# Tuning a minibinder against tenascin

The target is tenascin from *Stichopus japonicus*.

Target sequence: MNHSKFTAKMVGCCFRSEVGGSVSFYETWNNYRDGFGDLNSSFWLGNEKLHVISAQRDHQLRIDIWFNNTNDDSSYLHYNLFRVSSEATQYEITLGSYTGSYEYDYMDYHRDMKFSTYDQDNDLANQNCASTSYHPGGWWFNACHAIMLNGIYGNPWDTGICLFQRITRDKNCSVVAVDMKMKPL

Starting minibinder: PGMSDEDYKLDETVSKDDPDAEAKLRLIAERMKARVRKNVPDEERAKAHVAFVDSQLADAIEALK

Modelled complex:
């Protein structure tokens, strides 16, 4: 039980962090359920812990994203409610109202989606969004995503945020770090 | 056309030097908007996603210049 509780600017529990691509997020259902990685670098806390924490009391969600094209600036998304359901309902995500750096609500496409991994496909597409042929990594896929933050570190990583910059291979929009944090209301 | 092909295109890319770059970007954007309309049943939410794709397309086309 090392540093499961991170102190961040929002004073909350960090459940996902990406620093430098040292940990693969192409992981099984069981590993996403139980957690993986290194709390001092890159990690996923575990969907069961997200469920238990968010079921005990209402939480808000904060996502911070750092891009290669900015040295000091980051973008953020905030949702005033964040809940993850039990494994019996495939860790469905519930999100409240959006505020953040973008006028576009990137997580809106993902509201009420089940979690999917390459070995457990719960998305709305005909094929597995999480597979190596599509968007390898665990996520609340629809068909497939408007935002996806658990992809393979580096380029090309289709996060959705740099939609056409990725398509035209504009390297100035590469994501280099991500934090996802939950905080009690 | 099957939902599978358009839903699963992984790494479509368009060279900025391609003389057909704008046409290809427009085709990609039409595919994205079709996925939105199919997979977001709430009409007002779908409109917002469609408007976003069109905005991003416009920026990308301007960047070709």
């Amino acid at each position: 039980m090392n540093h499961s509780k991170f102190t961040a600017k929002m004073v909350g529990c960090c459940f996902r962090s990406e620093v430098g691509g040292s940990v693969s997020f192409y992981e099984t259902w069981n590993n996403y359920r139980d957690g993986f990685g290194d709390l001092n670098s890159s990690f996923w806390l575990g969907n069961e812990k997200l469920h238990v924490i968010s079921a005990q009391r209402d939480h808000q969600l904060r996502i911070d994203i750092w891009f290669n094209n900015t040295n000091d600036d980051s973008s953020y998304l905030h949702y005033n409610l964040f809940r993850v359901s039990s494994e019996a309902t495939q860790y469905e995500i519930t999100l409240g109202s959006y505020t953040g750096s973008y006028e576009y609500d990137y997580m809106d496409y993902h509201r009420d989606m089940k979690f999917s991994t390459y070995d457990q496909d719960n998305d709305l597409a005909n094929q597995n969004c999480a597979s190596t042929s599509y968007h390898p990594g665990g996520w609340w896929f629809n068909a497939c995503h408007a935002i996806m933050l658990n992809g393979i570190y580096g380029n090309p990583w289709d996060t959705g945020i740099c939609l056409f910059q990725r398509i035209t291979r504009d390297k100035n929009c590469s994501v280099v770090a991500v934090d996802m944090k939950m905080k009690p209301l | 056309p099957g939902m599978s092909d358009e839903d699963y295109k992984l790494d479509e890319t368009v060279s900025k030097d391609d003389p057909d770059a704008e046409a290809k970007l427009r085709l990609i954007a039409e595919r994205m908007k079709a996925r939105v309309r199919k997979n977001v049943p709430d009409e007002e939410r779908a409109k917002a996603h469609v408007a976003f794709v069109d905005s991003q397309l416009a920026d990308a086309i301007e960047a070709l210049k």

All structures here are computed rather than measured, so every effect on binding is a prediction.

## Round 1: A29V

What happens when A29, in the binder's helix 2, grows into a valine?

Result: Predicted affinity decreases sharply. A29 only grazes target F164, and with valine the model finds no reliable binding pose. The branched side chain may be too bulky for this spot. The starting design remains the baseline.

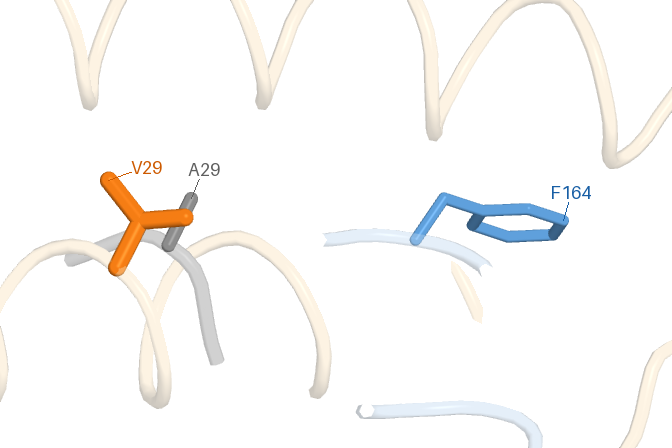
A29V beside target F164, with the old side chain in gray, the new one in orange and target residues in blue. Each close-up shows one of several predicted models, with close polar atoms joined by dashes; the text follows the consensus of the predictions, so the two can differ.

## Round 2: F52Y and L57H

How does helix 3 respond to a hydroxyl added at F52 and a histidine in place of L57?

Result: The calculation disfavors the pair. Binder F52 rests against target Y104 and Y106, while L57 lightly touches target F164. The variant cannot be placed with confidence. Both mutations add polarity beside aromatic rings, which may suit them poorly, but their effects cannot be separated.

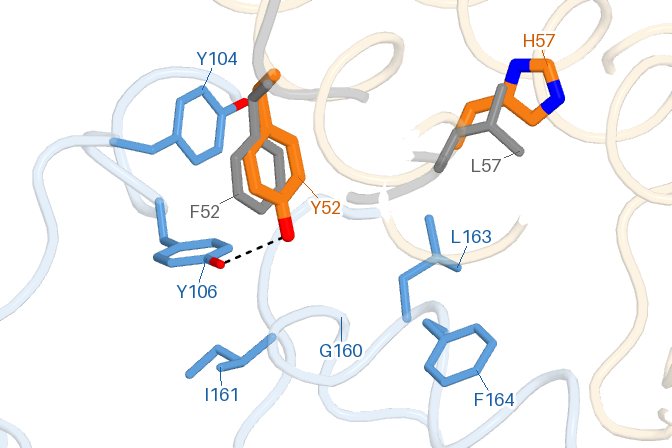
F52Y and L57H with target residues including Y104, Y106, L163 and F164.

## Round 3: R45K and F52L

What if helix 3 trades R45 for another positive residue and F52 for another hydrophobic one?

Result: This variant is far less likely to bind, by the model. Binder R45 forms a salt bridge with target D108 and hydrogen-bonds to its backbone. Lysine may struggle to do both, and leucine lacks the ring that F52 lays against target Y104 and Y106. Either change could explain why no dependable pose emerges.

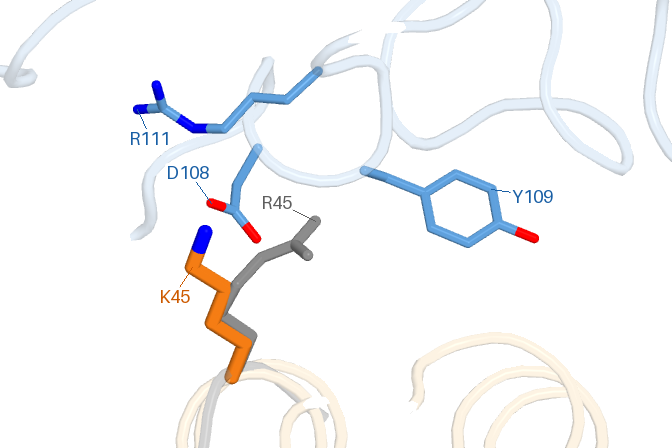
R45K near target D108, Y109 and R111, with the variant laid onto the earlier design's pose.

## Round 4: N39G

What follows from removing the side chain of N39 in helix 2?

Result: The mutation is predicted to be damaging. N39 only brushes target Y109, L124, N142 and A143, yet glycine leaves the binder's placement uncertain. Those light contacts may matter, or glycine's flexibility may loosen the helix.

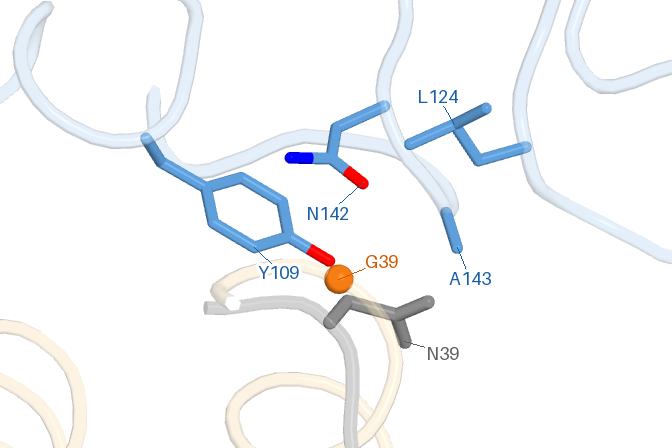
N39G among target Y109, L124, N142 and A143.

## Round 5: H49Y

How does a larger aromatic ring fare at H49 in helix 3?

Result: The calculation strongly disfavors it. H49 hydrogen-bonds to target Y104 and D108 and nestles against both, as well as target Y109. The variant has no convincing pose. Tyrosine is longer and has no ring nitrogens, so it probably cannot reproduce that arrangement.

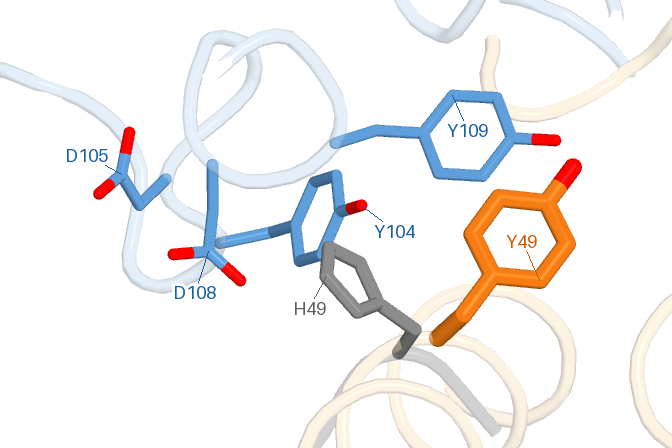
H49Y with target Y104, D105, D108 and Y109.

## Round 6: V36I

What does one extra carbon do at V36 in helix 2?

Result: Predicted affinity increases greatly. V36 has no steady contact with the target, whereas isoleucine just reaches target Y109. In helix 1, binder E6 gains a hydrogen bond to target Y134, and binder D7 hydrogen-bonds to target H135 and lies against C144. Binder Y8 loses its packing against target Y134.

So faint a touch at position 36 hardly explains the gain alone, and isoleucine may instead adjust how the helices sit. V36I is carried forward in the new baseline.

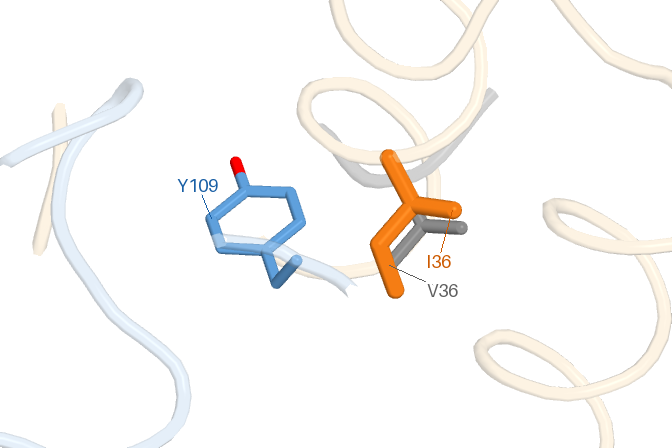
V36I beside target Y109.

## Round 7: L57K

What is the effect of a positive charge at L57 in helix 3?

Result: It is predicted to be highly damaging. In this baseline, L57 packs against target F164, and the lysine variant yields no trustworthy complex. A charged group is probably costly in this hydrophobic contact.

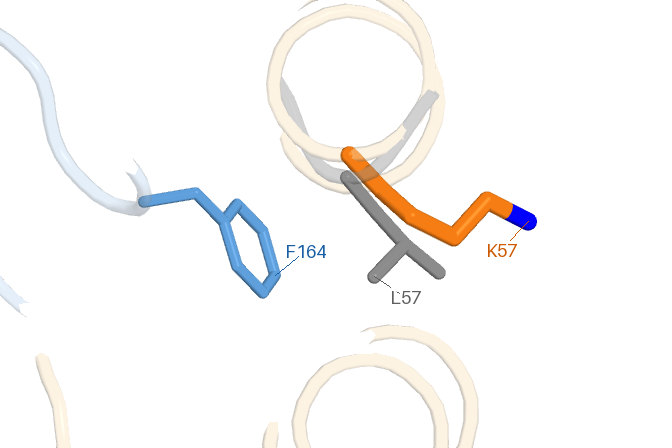
L57K beside target F164.

## Round 8: Q56L

How does the design fare when polar Q56, in helix 3, becomes leucine?

Result: By the model, binding becomes much less likely. Q56 lies against target F164, seemingly a good partner for leucine, but the variant has no well-defined pose. The contacts do not explain the preference for glutamine.

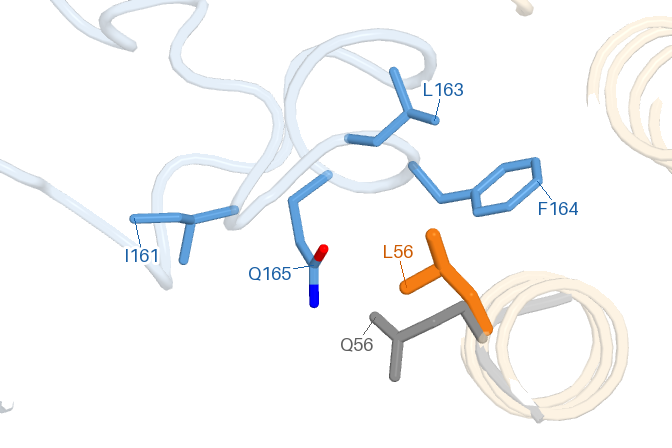
Q56L near target I161, L163, F164 and Q165, with the variant laid onto the earlier design's pose.

## Round 9: D7I and L25N

What if D7 in helix 1 turns hydrophobic while L25 in helix 2 turns polar?

Result: There is a large decrease in predicted affinity. Binder D7 hydrogen-bonds to target H135 and meets C144, while binder L25 covers target F164 and T168. The model cannot settle on a pose for the variant. Isoleucine's side chain cannot hydrogen-bond, and asparagine is a poor substitute in hydrophobic packing, so either could be responsible.

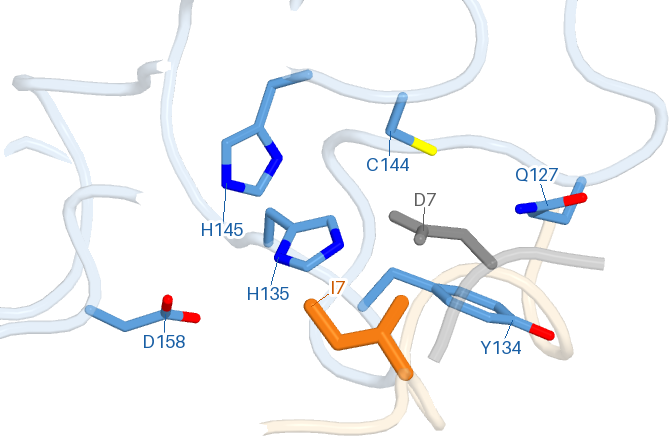
D7I near target Y134, H135, C144 and H145, with the variant laid onto the earlier design's pose.

## Round 10: R35I and A60V

What comes of placing branched hydrophobic residues at R35 in helix 2 and A60 in helix 3?

Result: The modelled interface deteriorates severely. R35 hydrogen-bonds to the backbone of target A143, whereas isoleucine merely rests on that residue. V60 keeps alanine's contact with target F164. Binder A29 and V53 now meet that ring too, while L25 leaves it.

Binder E6 and D7 also lose their hydrogen bonds to target Y134 and H135. The added packing apparently fails to repay these losses, though neither mutation can be singled out.

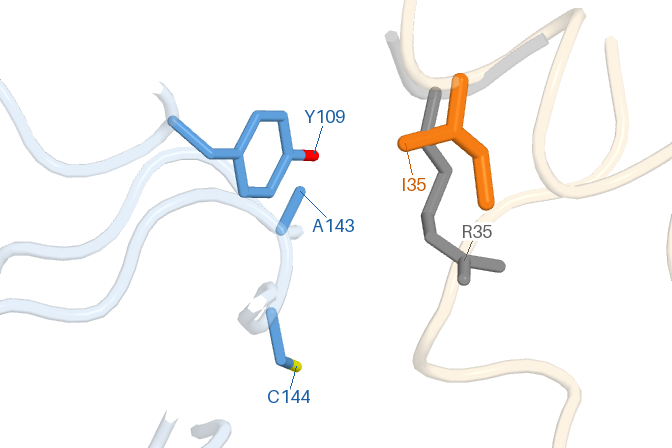
R35I with target Y109, A143 and C144.

## Round 11: V14I and K38H

How do isoleucine at loop residue V14 and histidine at K38 in helix 2 perform together?

Result: Predicted affinity decreases. I14 preserves valine's packing and backbone-to-backbone hydrogen bond with target I167, while H38 loses lysine's faint touch on target N126. Elsewhere, binder D5 gains contact with target Y134 and C144, but binder D7 lets go of target H135 and C144, and binder Y8 loses a hydrogen bond to target D158. These indirect losses may account for the decline.

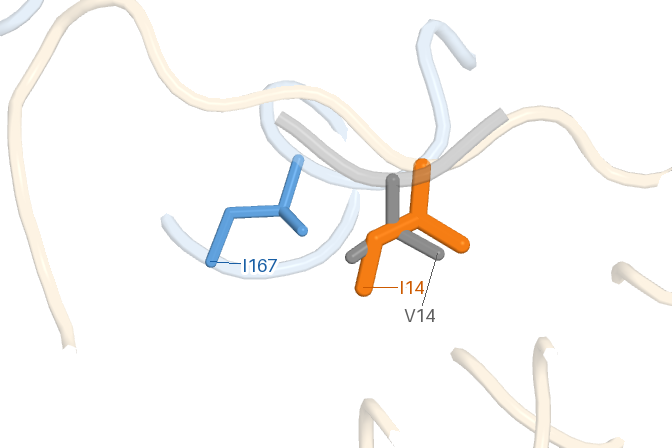
V14I beside target I167.

## Round 12: L57F

What happens when L57 in helix 3 stays hydrophobic but becomes aromatic?

Result: Phenylalanine is heavily disfavored by the calculation. Leucine's contact with target F164 gives way to a complex the model cannot resolve. Taken with the lysine and histidine variants, this suggests that position 57 needs leucine's shape as well as its hydrophobicity.

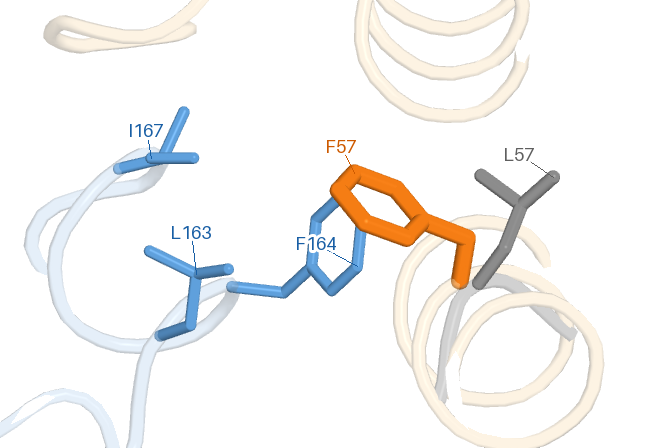
L57F near target L163, F164 and I167, with the variant laid onto the earlier design's pose.

## Round 13: R45N

What does a short, neutral asparagine do in place of R45 in helix 3?

Result: The modelled interface deteriorates greatly. The binder adopts a different pose, in which N45 hydrogen-bonds to target N142 and arginine's hold on target D108 is gone. Asparagine probably lacks both the reach and the charge to anchor the helix there.

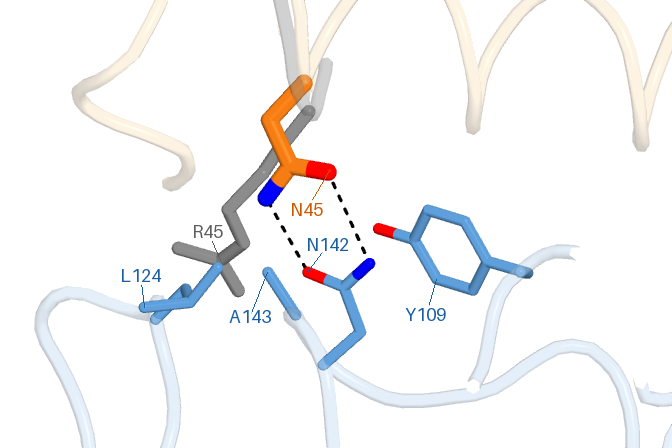
R45N near target Y109, L124, N142 and A143, with the old binder laid onto the new pose.

## Round 14: K16I and L25N

How does L25N in helix 2 fare when paired with isoleucine at loop residue K16?

Result: The combination is predicted to be very damaging. Binder K16 leans on target T168 and forms a salt bridge with D170, which isoleucine cannot do. No reliable pose remains. L25N, which replaces the leucine against target F164 and T168, is a suspect shared with round 9, but neither round tests it alone.

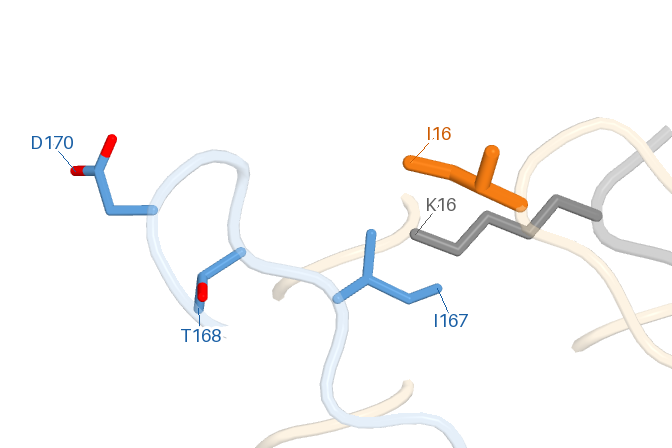
K16I with target I167, T168 and D170.

## Round 15: D11L and S15T

What if D11 in helix 1 becomes leucine and S15 in the following loop becomes threonine?

Result: The modelled interface improves greatly. D11 has no steady target contact, but leucine packs against target L163, F164 and I167. Position 15 makes no lasting contact before or after. The pose shifts, bringing binder P1 against target Y104, Y109 and A146, while binder E6 and D7 give up the contacts gained in round 6.

Filling out the hydrophobic patch with L11 is a plausible cause, although no variant separates it from S15T. Both mutations join the baseline.

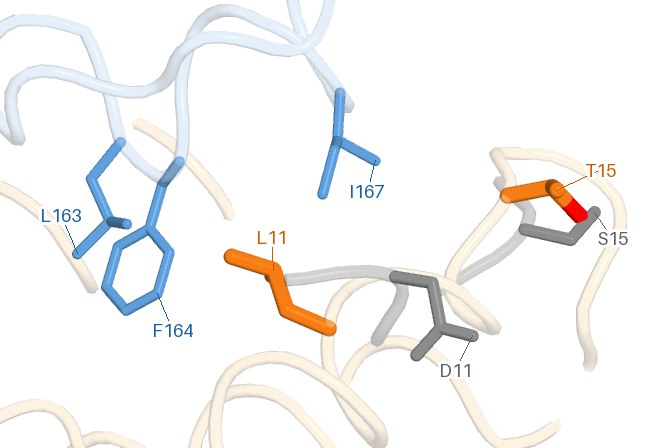
D11L and S15T with target L163, F164 and I167, with the old binder laid onto the new pose.

## Round 16: N39L

How does a similarly sized hydrophobic side chain fare at N39 in helix 2?

Result: Leucine is predicted to be tolerated, with little net change. It keeps N39's packing against target L124 but loses a backbone hydrogen bond to target N142. Binder Y8 gains a hydrogen bond to target D158, and binder Q56 meets target L163. In exchange, binder P1 leaves target Y104, and binder M3 loses its hold on target C144 and L163. The changes seem to cancel, and the baseline keeps N39.

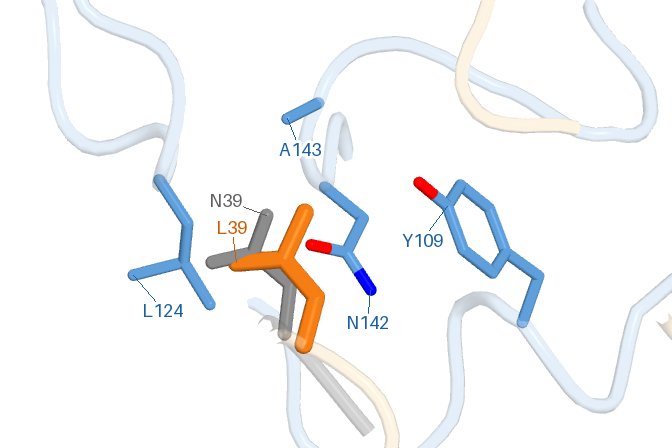
N39L among target Y109, L124, N142 and A143.

## The final design

The best design by prediction carries D11L, S15T and V36I. The calculation strongly favors it over the start and models its interface with confidence.

Final sequence: PGMSDEDYKLLETVTKDDPDAEAKLRLIAERMKARIRKNVPDEERAKAHVAFVDSQLADAIEALK

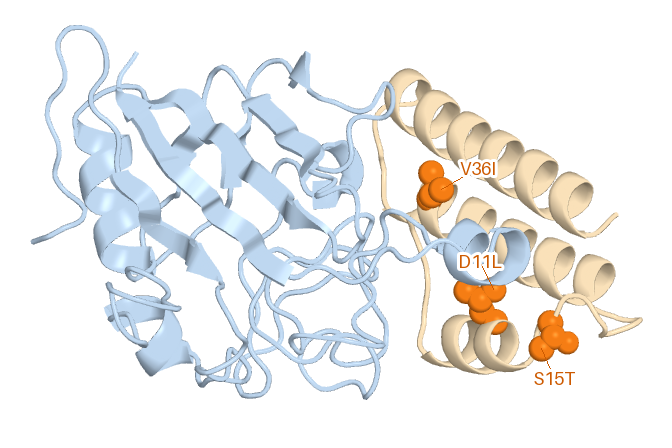
The whole final complex, with the target in pale blue, the binder in pale orange and side chains that differ from the start as orange spheres.

## What this target wants from a binder

The predictions favor well-fitted, mostly hydrophobic cover for target L163, F164 and I167, supplied by binder L11, V14, L25, I28, M32 and A60. Extra bulk or hydrophobicity is not automatically useful around target F164: A29V, Q56L and L57F are each strongly disfavored, as is the charge of L57K.

Around target Y104, Y106, D108 and Y109, the predictions favor a long, positive arginine at binder position 45 and a compact, hydrogen-bonding histidine at 49. Binder F52 supplies aromatic packing, though it is changed only alongside other mutations. Isoleucine is preferred to valine at 36. At 39, asparagine or leucine serves, while glycine is best avoided.

The binder's N-terminal region completes the modelled interface. G2 and M3 form backbone hydrogen bonds with target H145 and C144, while binder D5, Y8 and E12 hydrogen-bond to target T132, H145 and Y134, respectively. The favored design offers hydrogen-bonding groups to these target loops and a closely matched hydrophobic surface to target F164 and its neighbors.